Shaping a nanobody against Hfq

The target was the RNA-binding protein Hfq from Nitrosomonadaceae: MDNKKRCLQDLFLTALQEEGIPTLIYLINGIKLQGKIDSFDQETVLLKNSVTQMVYKHSISTVVPTRDFTVPL

The starting nanobody was: QVQLVESGGGSVQAGGSLRLSCAASGRTSEIRRMAWFRQAPGKERENVAVIFIAYDRIYYAESVKGRFTISRDNAKNTVYLQMNSLKPEDTAVYYCAARVRYYDSYGEERPEVYWGQGTQVTVSS

Structure prediction before any mutation:
């Protein structure tokens, strides 16, 4: 596995998951999703609001937290 | 509220190993992340490793990946940094840090970061 491509991504997503920050996910086709990061693996993100959506990482353009948070701390 | 005490620092020859410990006390149930940072003379403090406790997920700085290992004792509020294949450029004061999450009576998050006093690591050639 190429850790360089995933280190920052994993850190960012893990912090969002841990803090339960409401988050916007913009897809490459322009669709905006919102929810909290419930979990993720190497290929997908589970985004939870009233339902849980599986979002393929390759379809994501941008992940935008709705408030400030810090990484690594 | 949370106190962090580092131990295990010292002097070692290049290629050697050291194991740092960081014992947490106080309101430790609210600790969400623990991390090691280091600061060499004349340089900015840099993150070395982070462990996200609930998920047991770990991030390493590229300069130490493959040589350093962060771990946690499940029975204790202690994290470790195993440092192998040490180099002179690893010489620094190493700090333990913890991010603690409190919630107020309205459920609003109140994050705080606590730091240890630091422990010196010196690697001689």
């Amino acid at each position: 596995m190429d850790n360089k491509k995933r280190c920052l991504q994993d850190l960012f997503l893990t912090a969002l998951q841990e803090e339960g920050i409401p988050t916007l996910i913009y897809l490459i086709n322009g669709i905006k999703l919102q929810g909290k990061i419930d979990s993720f693996d190497q290929e997908t993100v589970l985004l939870k609001n009233s339902v849980t959506q599986m979002v393929y990482k390759h379809s994501i353009s941008t992940v935008v937290p709705t408030r400030d948070f810090t990484v690594p701390l | 509220q949370v106190q962090l005490v580092e131990s295990g620092g010292g002097s070692v020859q290049a290629g050697g190993s050291l194991r740092l410990s960081c014992a947490a006390s106080g309101r430790t149930s609210e600790i969400r992340r623990m991390a090691w940072f280091r600061q060499a003379p004349g340089k900015e403090r840099e993150n070395v490793a982070v462990i996200f406790i609930a998920y047991d997920r770990i991030y390493y700085a590229e300069s130490v990946k493959g040589r350093f290992t962060i771990s946690r004792d499940n029975a204790k509020n202690t994290v470790y940094l195993q440092m192998n294949s040490l180099k002179p450029e690893d010489t620094a004061v190493y700090y333990c840090a913890a991010r603690v999450r409190y919630y107020d009576s309205y459920g609003e998050e109140r994050p705080e970061v606590y730091w240890g006093q630091g422990t010196q690591v010196t690697v001689s050639s």

Residues are numbered sequentially along each chain, without antibody numbering. Every structure and outcome here was computed, and none was measured.

The nanobody sat across a target helix and the target's C-terminal tail. In CDR2, Phe52 lay against the helix at Leu11, Thr14, Ala15 and Glu18, flanked by the binder's Tyr55, Arg57 and Tyr59. Arg33 of CDR1 formed salt bridges with target Glu18 and Glu19 and hydrogen bonds to the tail's backbone. In CDR3, Arg99 also paired with target Glu19, while Glu109 brought a like charge near it. Each variant was compared with the template, the best design up to that point.

1. Arg33Trp + Phe52Asn + Glu109Asn was predicted to bind far worse than the starting design. The variant could not be placed reliably on the target. It gave up both a salt-bridging arginine and the ring lying on the helix, and the effects could not be separated.

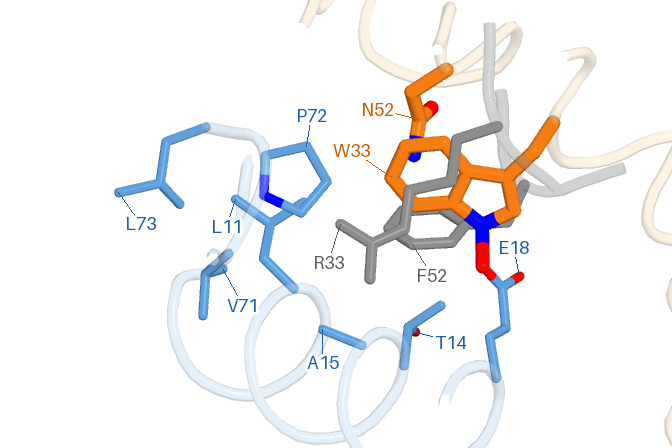
Arg33Trp and Phe52Asn near target Leu11, Glu18 and Pro72, with old side chains gray, new ones orange and target residues blue. These views use one predicted model apiece and draw its polar contacts as dashes; some don't hold up in repeat predictions, and the text doesn't count them.

2. Tyr55Phe + Arg57Thr + Glu109Tyr came out about level in the prediction and was not kept. Phenylalanine still rested on target Gln17 and Glu18, threonine preserved a hydrogen bond to target Thr14, and tyrosine replaced the like charge beside target Glu19. Gains and losses may have cancelled.

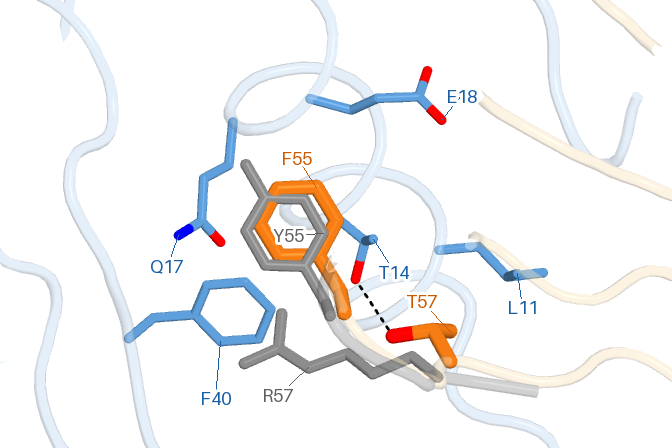
Arg57Thr and Tyr55Phe beside target Thr14, Gln17 and Glu18.

3. With Tyr55Asp + Tyr59Val, the modelled interaction got much weaker, and no dependable binding geometry emerged. Plausibly, aspartate was repelled by target Glu18, or valine was too short to cover target Cys7 and Leu11.

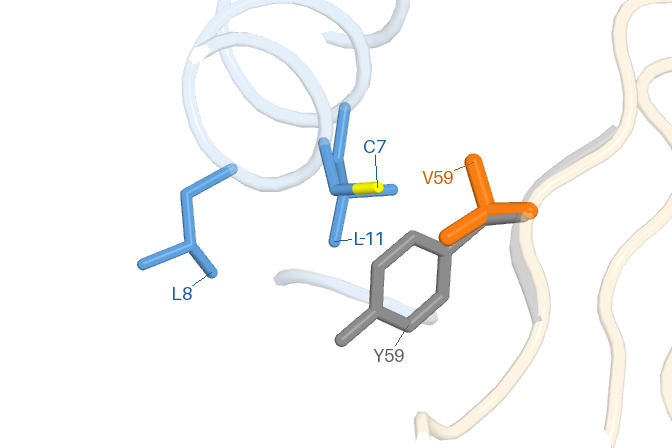
Tyr59Val, overlaid on the template's pose, near target Cys7, Leu8 and Leu11.

4. Arg32Lys + Arg33Tyr + Tyr55Arg was a poorer predicted binder, with an uncertain position on the target. Tyrosine could not reproduce the salt bridges of binder Arg33, although either of the other replacements might also have mattered.

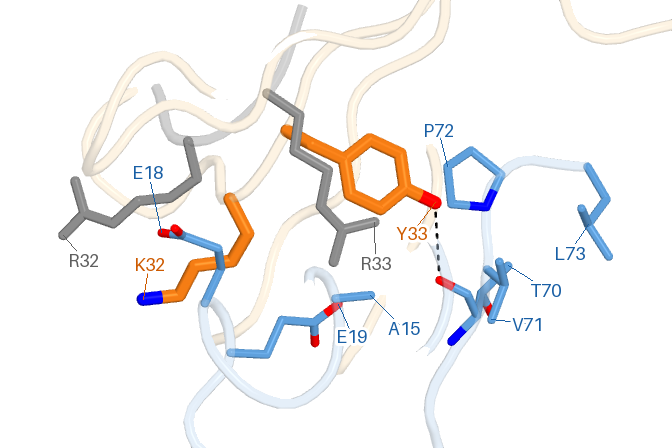
Arg33Tyr and Arg32Lys near target Glu18, Glu19 and Pro72.

5. Arg32Lys + Ala54Arg + Tyr55Leu was predicted to bind better and became the template. Binder Ala54 had made no lasting contact, whereas arginine hydrogen-bonded to the backbone of target Gln17, as binder Tyr55 previously had. Leucine maintained the packing against target Gln17 and Glu18, lysine only grazed the target, and binder Arg101 gained a salt bridge to target Glu19. Dividing bonding and packing between two residues may have helped, but the credit belongs to the set.

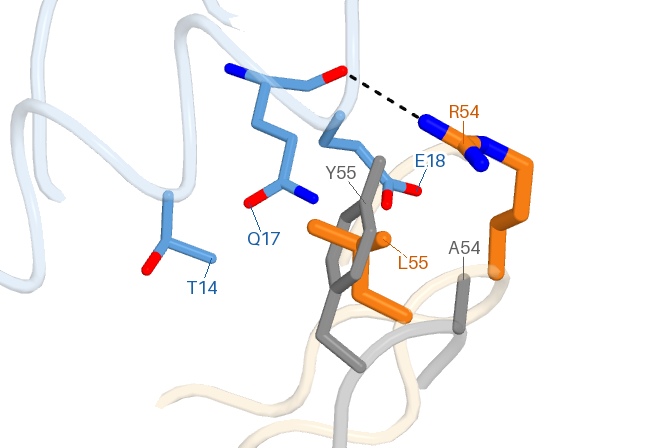
Tyr55Leu and Ala54Arg beside target Thr14, Gln17 and Glu18.

6. Arg33Asn + Arg57Ala + Tyr59Met was predicted to destabilize the complex greatly, leaving no trustworthy arrangement. In the new template, these side chains had hydrogen-bonded to the target's tail, Gln17 and Thr14 respectively, so several anchors were probably disturbed together.

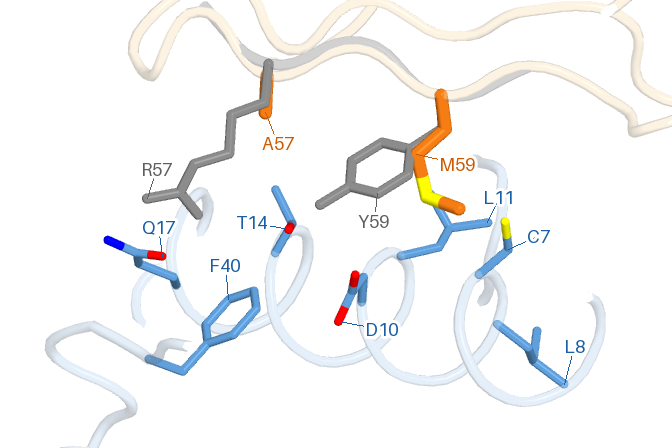
Tyr59Met and Arg57Ala, overlaid on the template's pose, near target Leu11, Thr14 and Gln17.

7. Glu112Asp left the modelled interaction essentially unchanged, and the template stayed. Neither acid made a persistent target contact, which fits that result, although binder Arg99 lost its salt bridge to target Glu19.

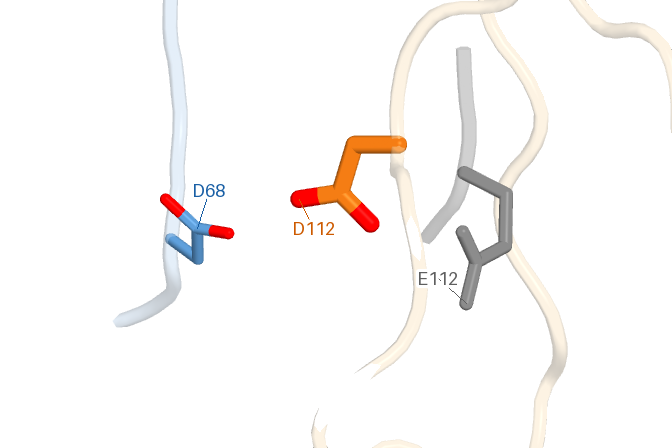
Glu112Asp shown with target Asp68.

8. Arg33Val + Leu55Ile + Arg99Ser came out far behind in the prediction and had no settled placement. Both arginines had paired with target Glu19 and touched target Leu73, roles that short, neutral side chains were unlikely to fill.

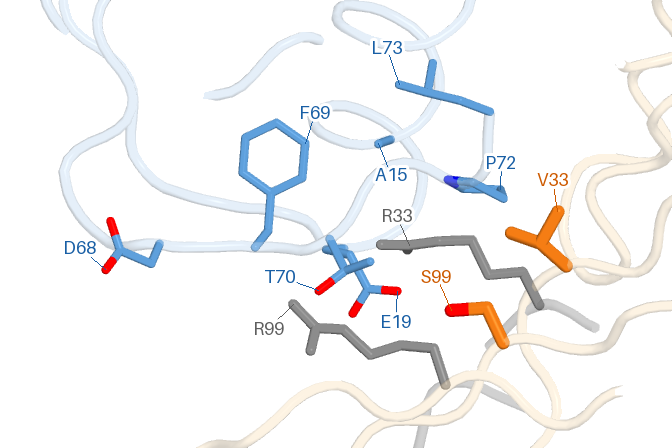
Arg33Val and Arg99Ser near target Glu19, Thr70 and Leu73.

9. Lys32His + Phe52Leu + Glu109Tyr was a much poorer predicted binder, and its contacts could not be established. Binder Lys32 and Glu109 had only brushed the target, which makes losing the well-packed Phe52 ring the likeliest cause.

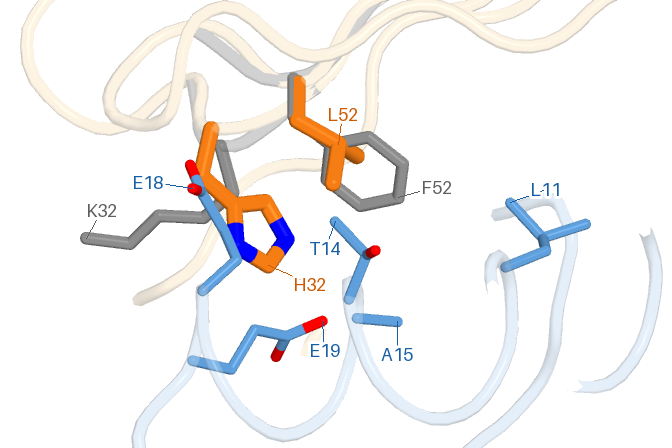
Phe52Leu and Lys32His, overlaid on the template's pose, near target Leu11, Ala15 and Glu18.

10. Arg57Tyr made the modelled interaction weaker. The ring lay against target Asp10, Leu11 and Thr14 but lacked arginine's hydrogen bond to target Gln17. Binder Arg54 and Tyr59 also lost hydrogen bonds to the helix, suggesting that added packing did not repay the disrupted polar network.

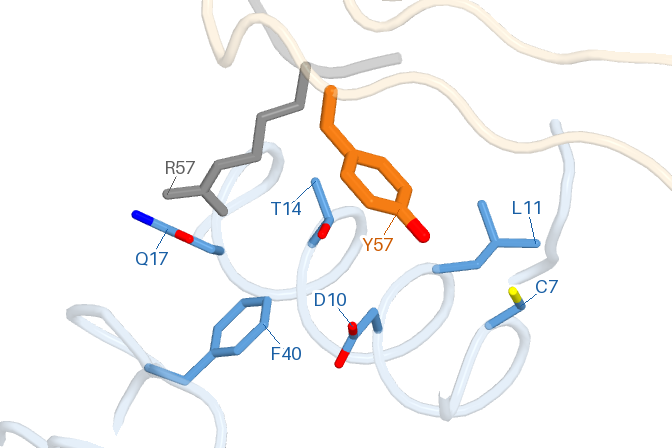
Arg57Tyr among target Asp10, Leu11, Thr14 and Gln17.

11. Phe52Leu + Leu55Gln + Tyr59Asp was predicted to bind far worse, with no reliable complex to inspect. It removed both rings covering target Leu11 and Thr14, and the new acid may have been repelled by target Asp10.

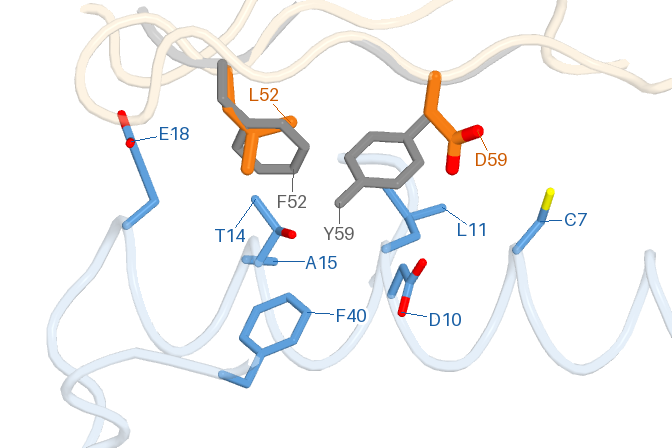
Phe52Leu and Tyr59Asp, overlaid on the template's pose, near target Asp10, Leu11 and Thr14.

12. Arg54Asn + Tyr59Gln + Ala98Val fell far behind in the prediction, and its orientation was unresolved. Losing arginine's reach to target Gln17 or tyrosine's broad contact with the helix could explain this, as could added bulk near target Leu73.

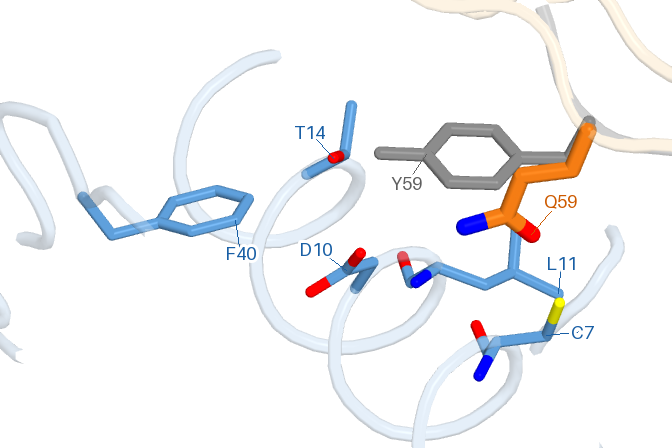
Tyr59Gln, overlaid on the template's pose, near target Asp10, Leu11 and Thr14.

13. Arg54Asn + Leu55Lys + Arg57Ala was predicted to destabilize the complex severely. Asparagine and alanine scarcely reached the helix, and both arginine hydrogen bonds to target Gln17 disappeared. Lysine bonded to that glutamine instead, and binder Glu109 paired with target Arg67, but these apparently did not compensate.

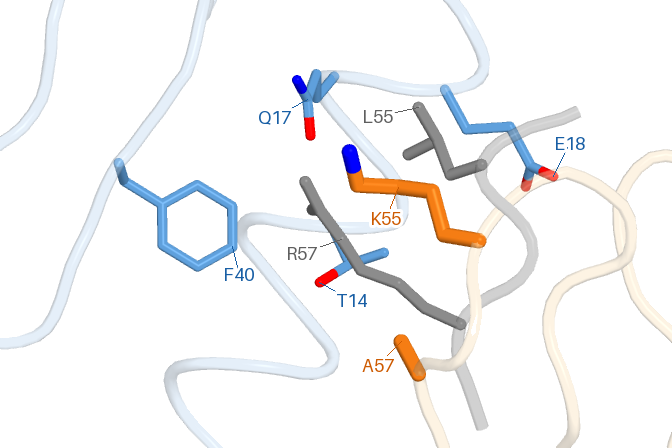
Leu55Lys and Arg57Ala beside target Thr14, Gln17 and Glu18.

14. With Arg33Tyr + Leu55Ser, the modelled interaction became much weaker, and the binder's placement was doubtful. Tyrosine lacked the charge that had paired with target Glu19, while serine probably offered too little surface to target Gln17 and Glu18.

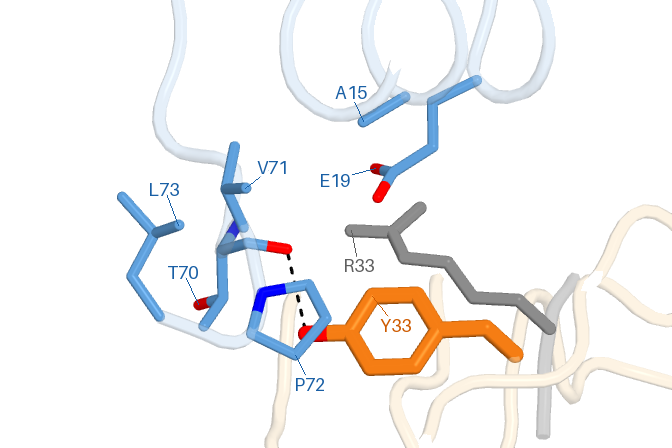
Arg33Tyr near target Glu19, Thr70, Pro72 and Leu73.

15. Pro111Ala came out ahead in the prediction and joined the template. This CDR3 position's own contact with target Asp68 faded. Elsewhere, binder Lys32 and Arg99 gained packing against target Glu19, and the backbone of binder Ile53 hydrogen-bonded to target Glu18. Removing proline's backbone constraint may have let the binder settle more closely.

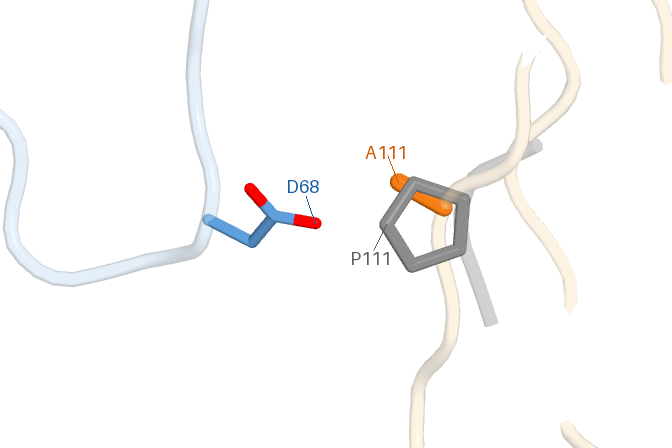
Pro111Ala beside target Asp68.

16. Lys32Asn + Leu55Ile was a far poorer predicted binder. Asparagine traded packing against target Glu19 for a hydrogen bond to Glu18, while isoleucine touched target Thr14 instead of Gln17 and Glu18. The backbone of binder residues 53 to 55 lost its bonds to target Glu18, and binder Arg54 released target Gln17. Isoleucine's branching close to the backbone may have shifted the loop, though it was not tested alone.

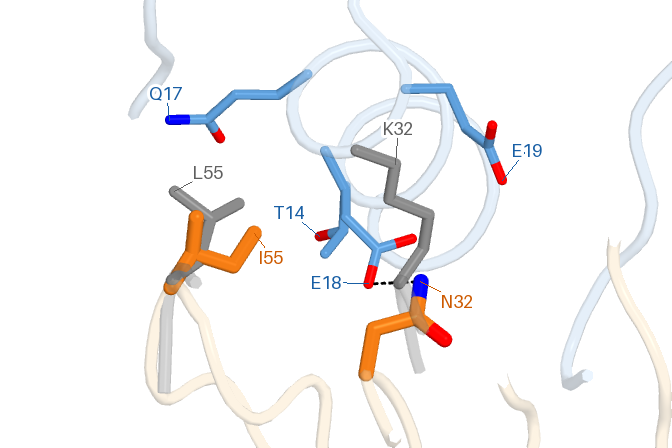
Leu55Ile and Lys32Asn near target Thr14, Gln17, Glu18 and Glu19.

17. Arg33Met + Leu55Thr + Val113Phe was predicted to bind much worse and gave no credible geometry. Possible causes included the lost charge beside target Glu19, another beta-branched residue at binder position 55, and crowding of target Leu73 by phenylalanine.

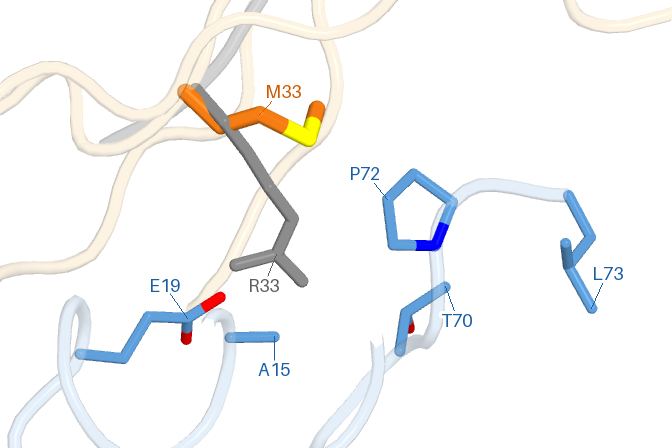
Arg33Met near target Glu19, Pro72 and Leu73.

18. Phe52Ile made the modelled interaction far weaker, with no convincing placement. This single replacement isolated the position's importance: the patch formed by target Leu11, Thr14, Ala15 and Glu18 appeared to need a broad, flat ring, beyond mere hydrophobicity.

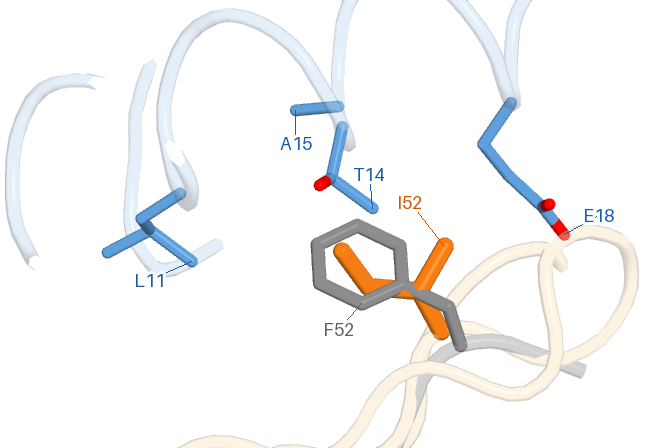
Phe52Ile, overlaid on the template's pose, near target Leu11, Thr14, Ala15 and Glu18.

19. Arg33Trp + Asp56Gly was predicted to stabilize the complex and became the template. Tryptophan rested on target Pro72, giving up arginine's salt bridge and bonds to the tail. Binder Asn47 and Val50 gained tail contacts, while binder Ala35 and Phe37 left target Leu73. Binder position 56 had no consistent contact before or after. Aromatic packing on proline may have helped, as may a more flexible, less acidic CDR2. In hindsight, variant 1 probably suffered more from Phe52Asn than from its tryptophan.

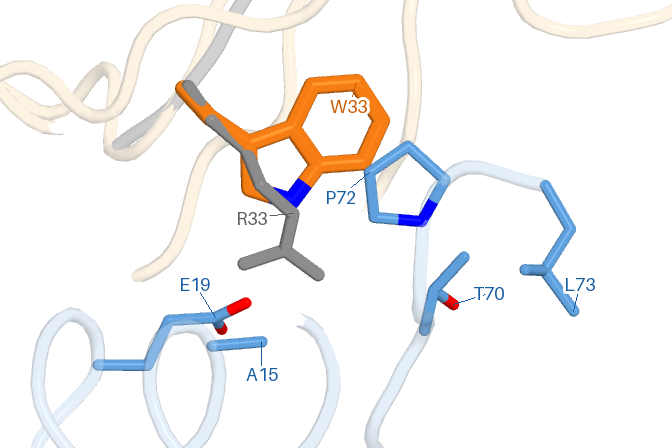
Arg33Trp near target Glu19, Thr70, Pro72 and Leu73.

The best design overall carried Arg32Lys + Arg33Trp + Ala54Arg + Tyr55Leu + Asp56Gly + Pro111Ala. It was predicted to bind far better than the start, with a confidently modelled interface.

Its sequence was: QVQLVESGGGSVQAGGSLRLSCAASGRTSEIKWMAWFRQAPGKERENVAVIFIRLGRIYYAESVKGRFTISRDNAKNTVYLQMNSLKPEDTAVYYCAARVRYYDSYGEERAEVYWGQGTQVTVSS

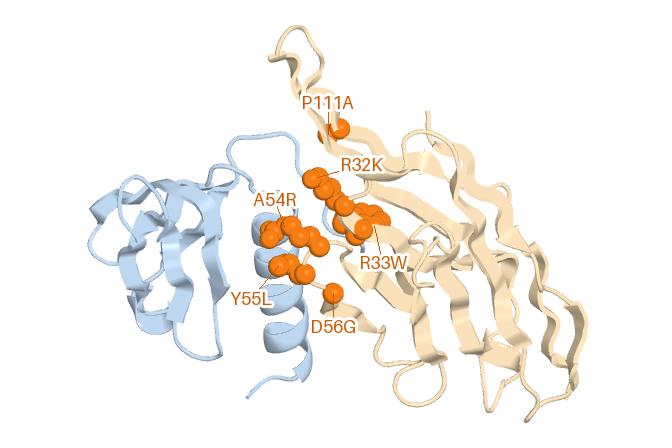
The final complex, with the target pale blue, the binder pale orange and side chains that differ from the start as orange spheres.

Along the target helix, the predictions favored aromatic cover bordered by hydrogen bonds. Binder Phe52 had the clearest support, and aliphatic or small polar substitutes there are best avoided. Every variant lacking binder Tyr59 also fell behind, though always with other replacements present. Arginines at binder positions 54 and 57 engaged target Gln17; at 57, tyrosine was unfavorable, while threonine was tolerated in one combination. Binder position 55 accepted leucine or an aromatic ring, whereas charged, smaller polar and beta-branched residues appeared only in losing combinations.

Toward the target's tail, the favored design placed binder Trp33, Phe37, Asn47 and Val50 around Pro72, and met target Glu19 with the positive charges of binder Arg99 and Arg101. Tryptophan at binder position 33 succeeded alongside Gly56, but tyrosine, methionine, valine and asparagine there occurred only in poorer predicted binders. Finally, the predictions preferred alanine to proline at binder position 111, suggesting that a loop's freedom to settle can matter more than one residue's direct contact.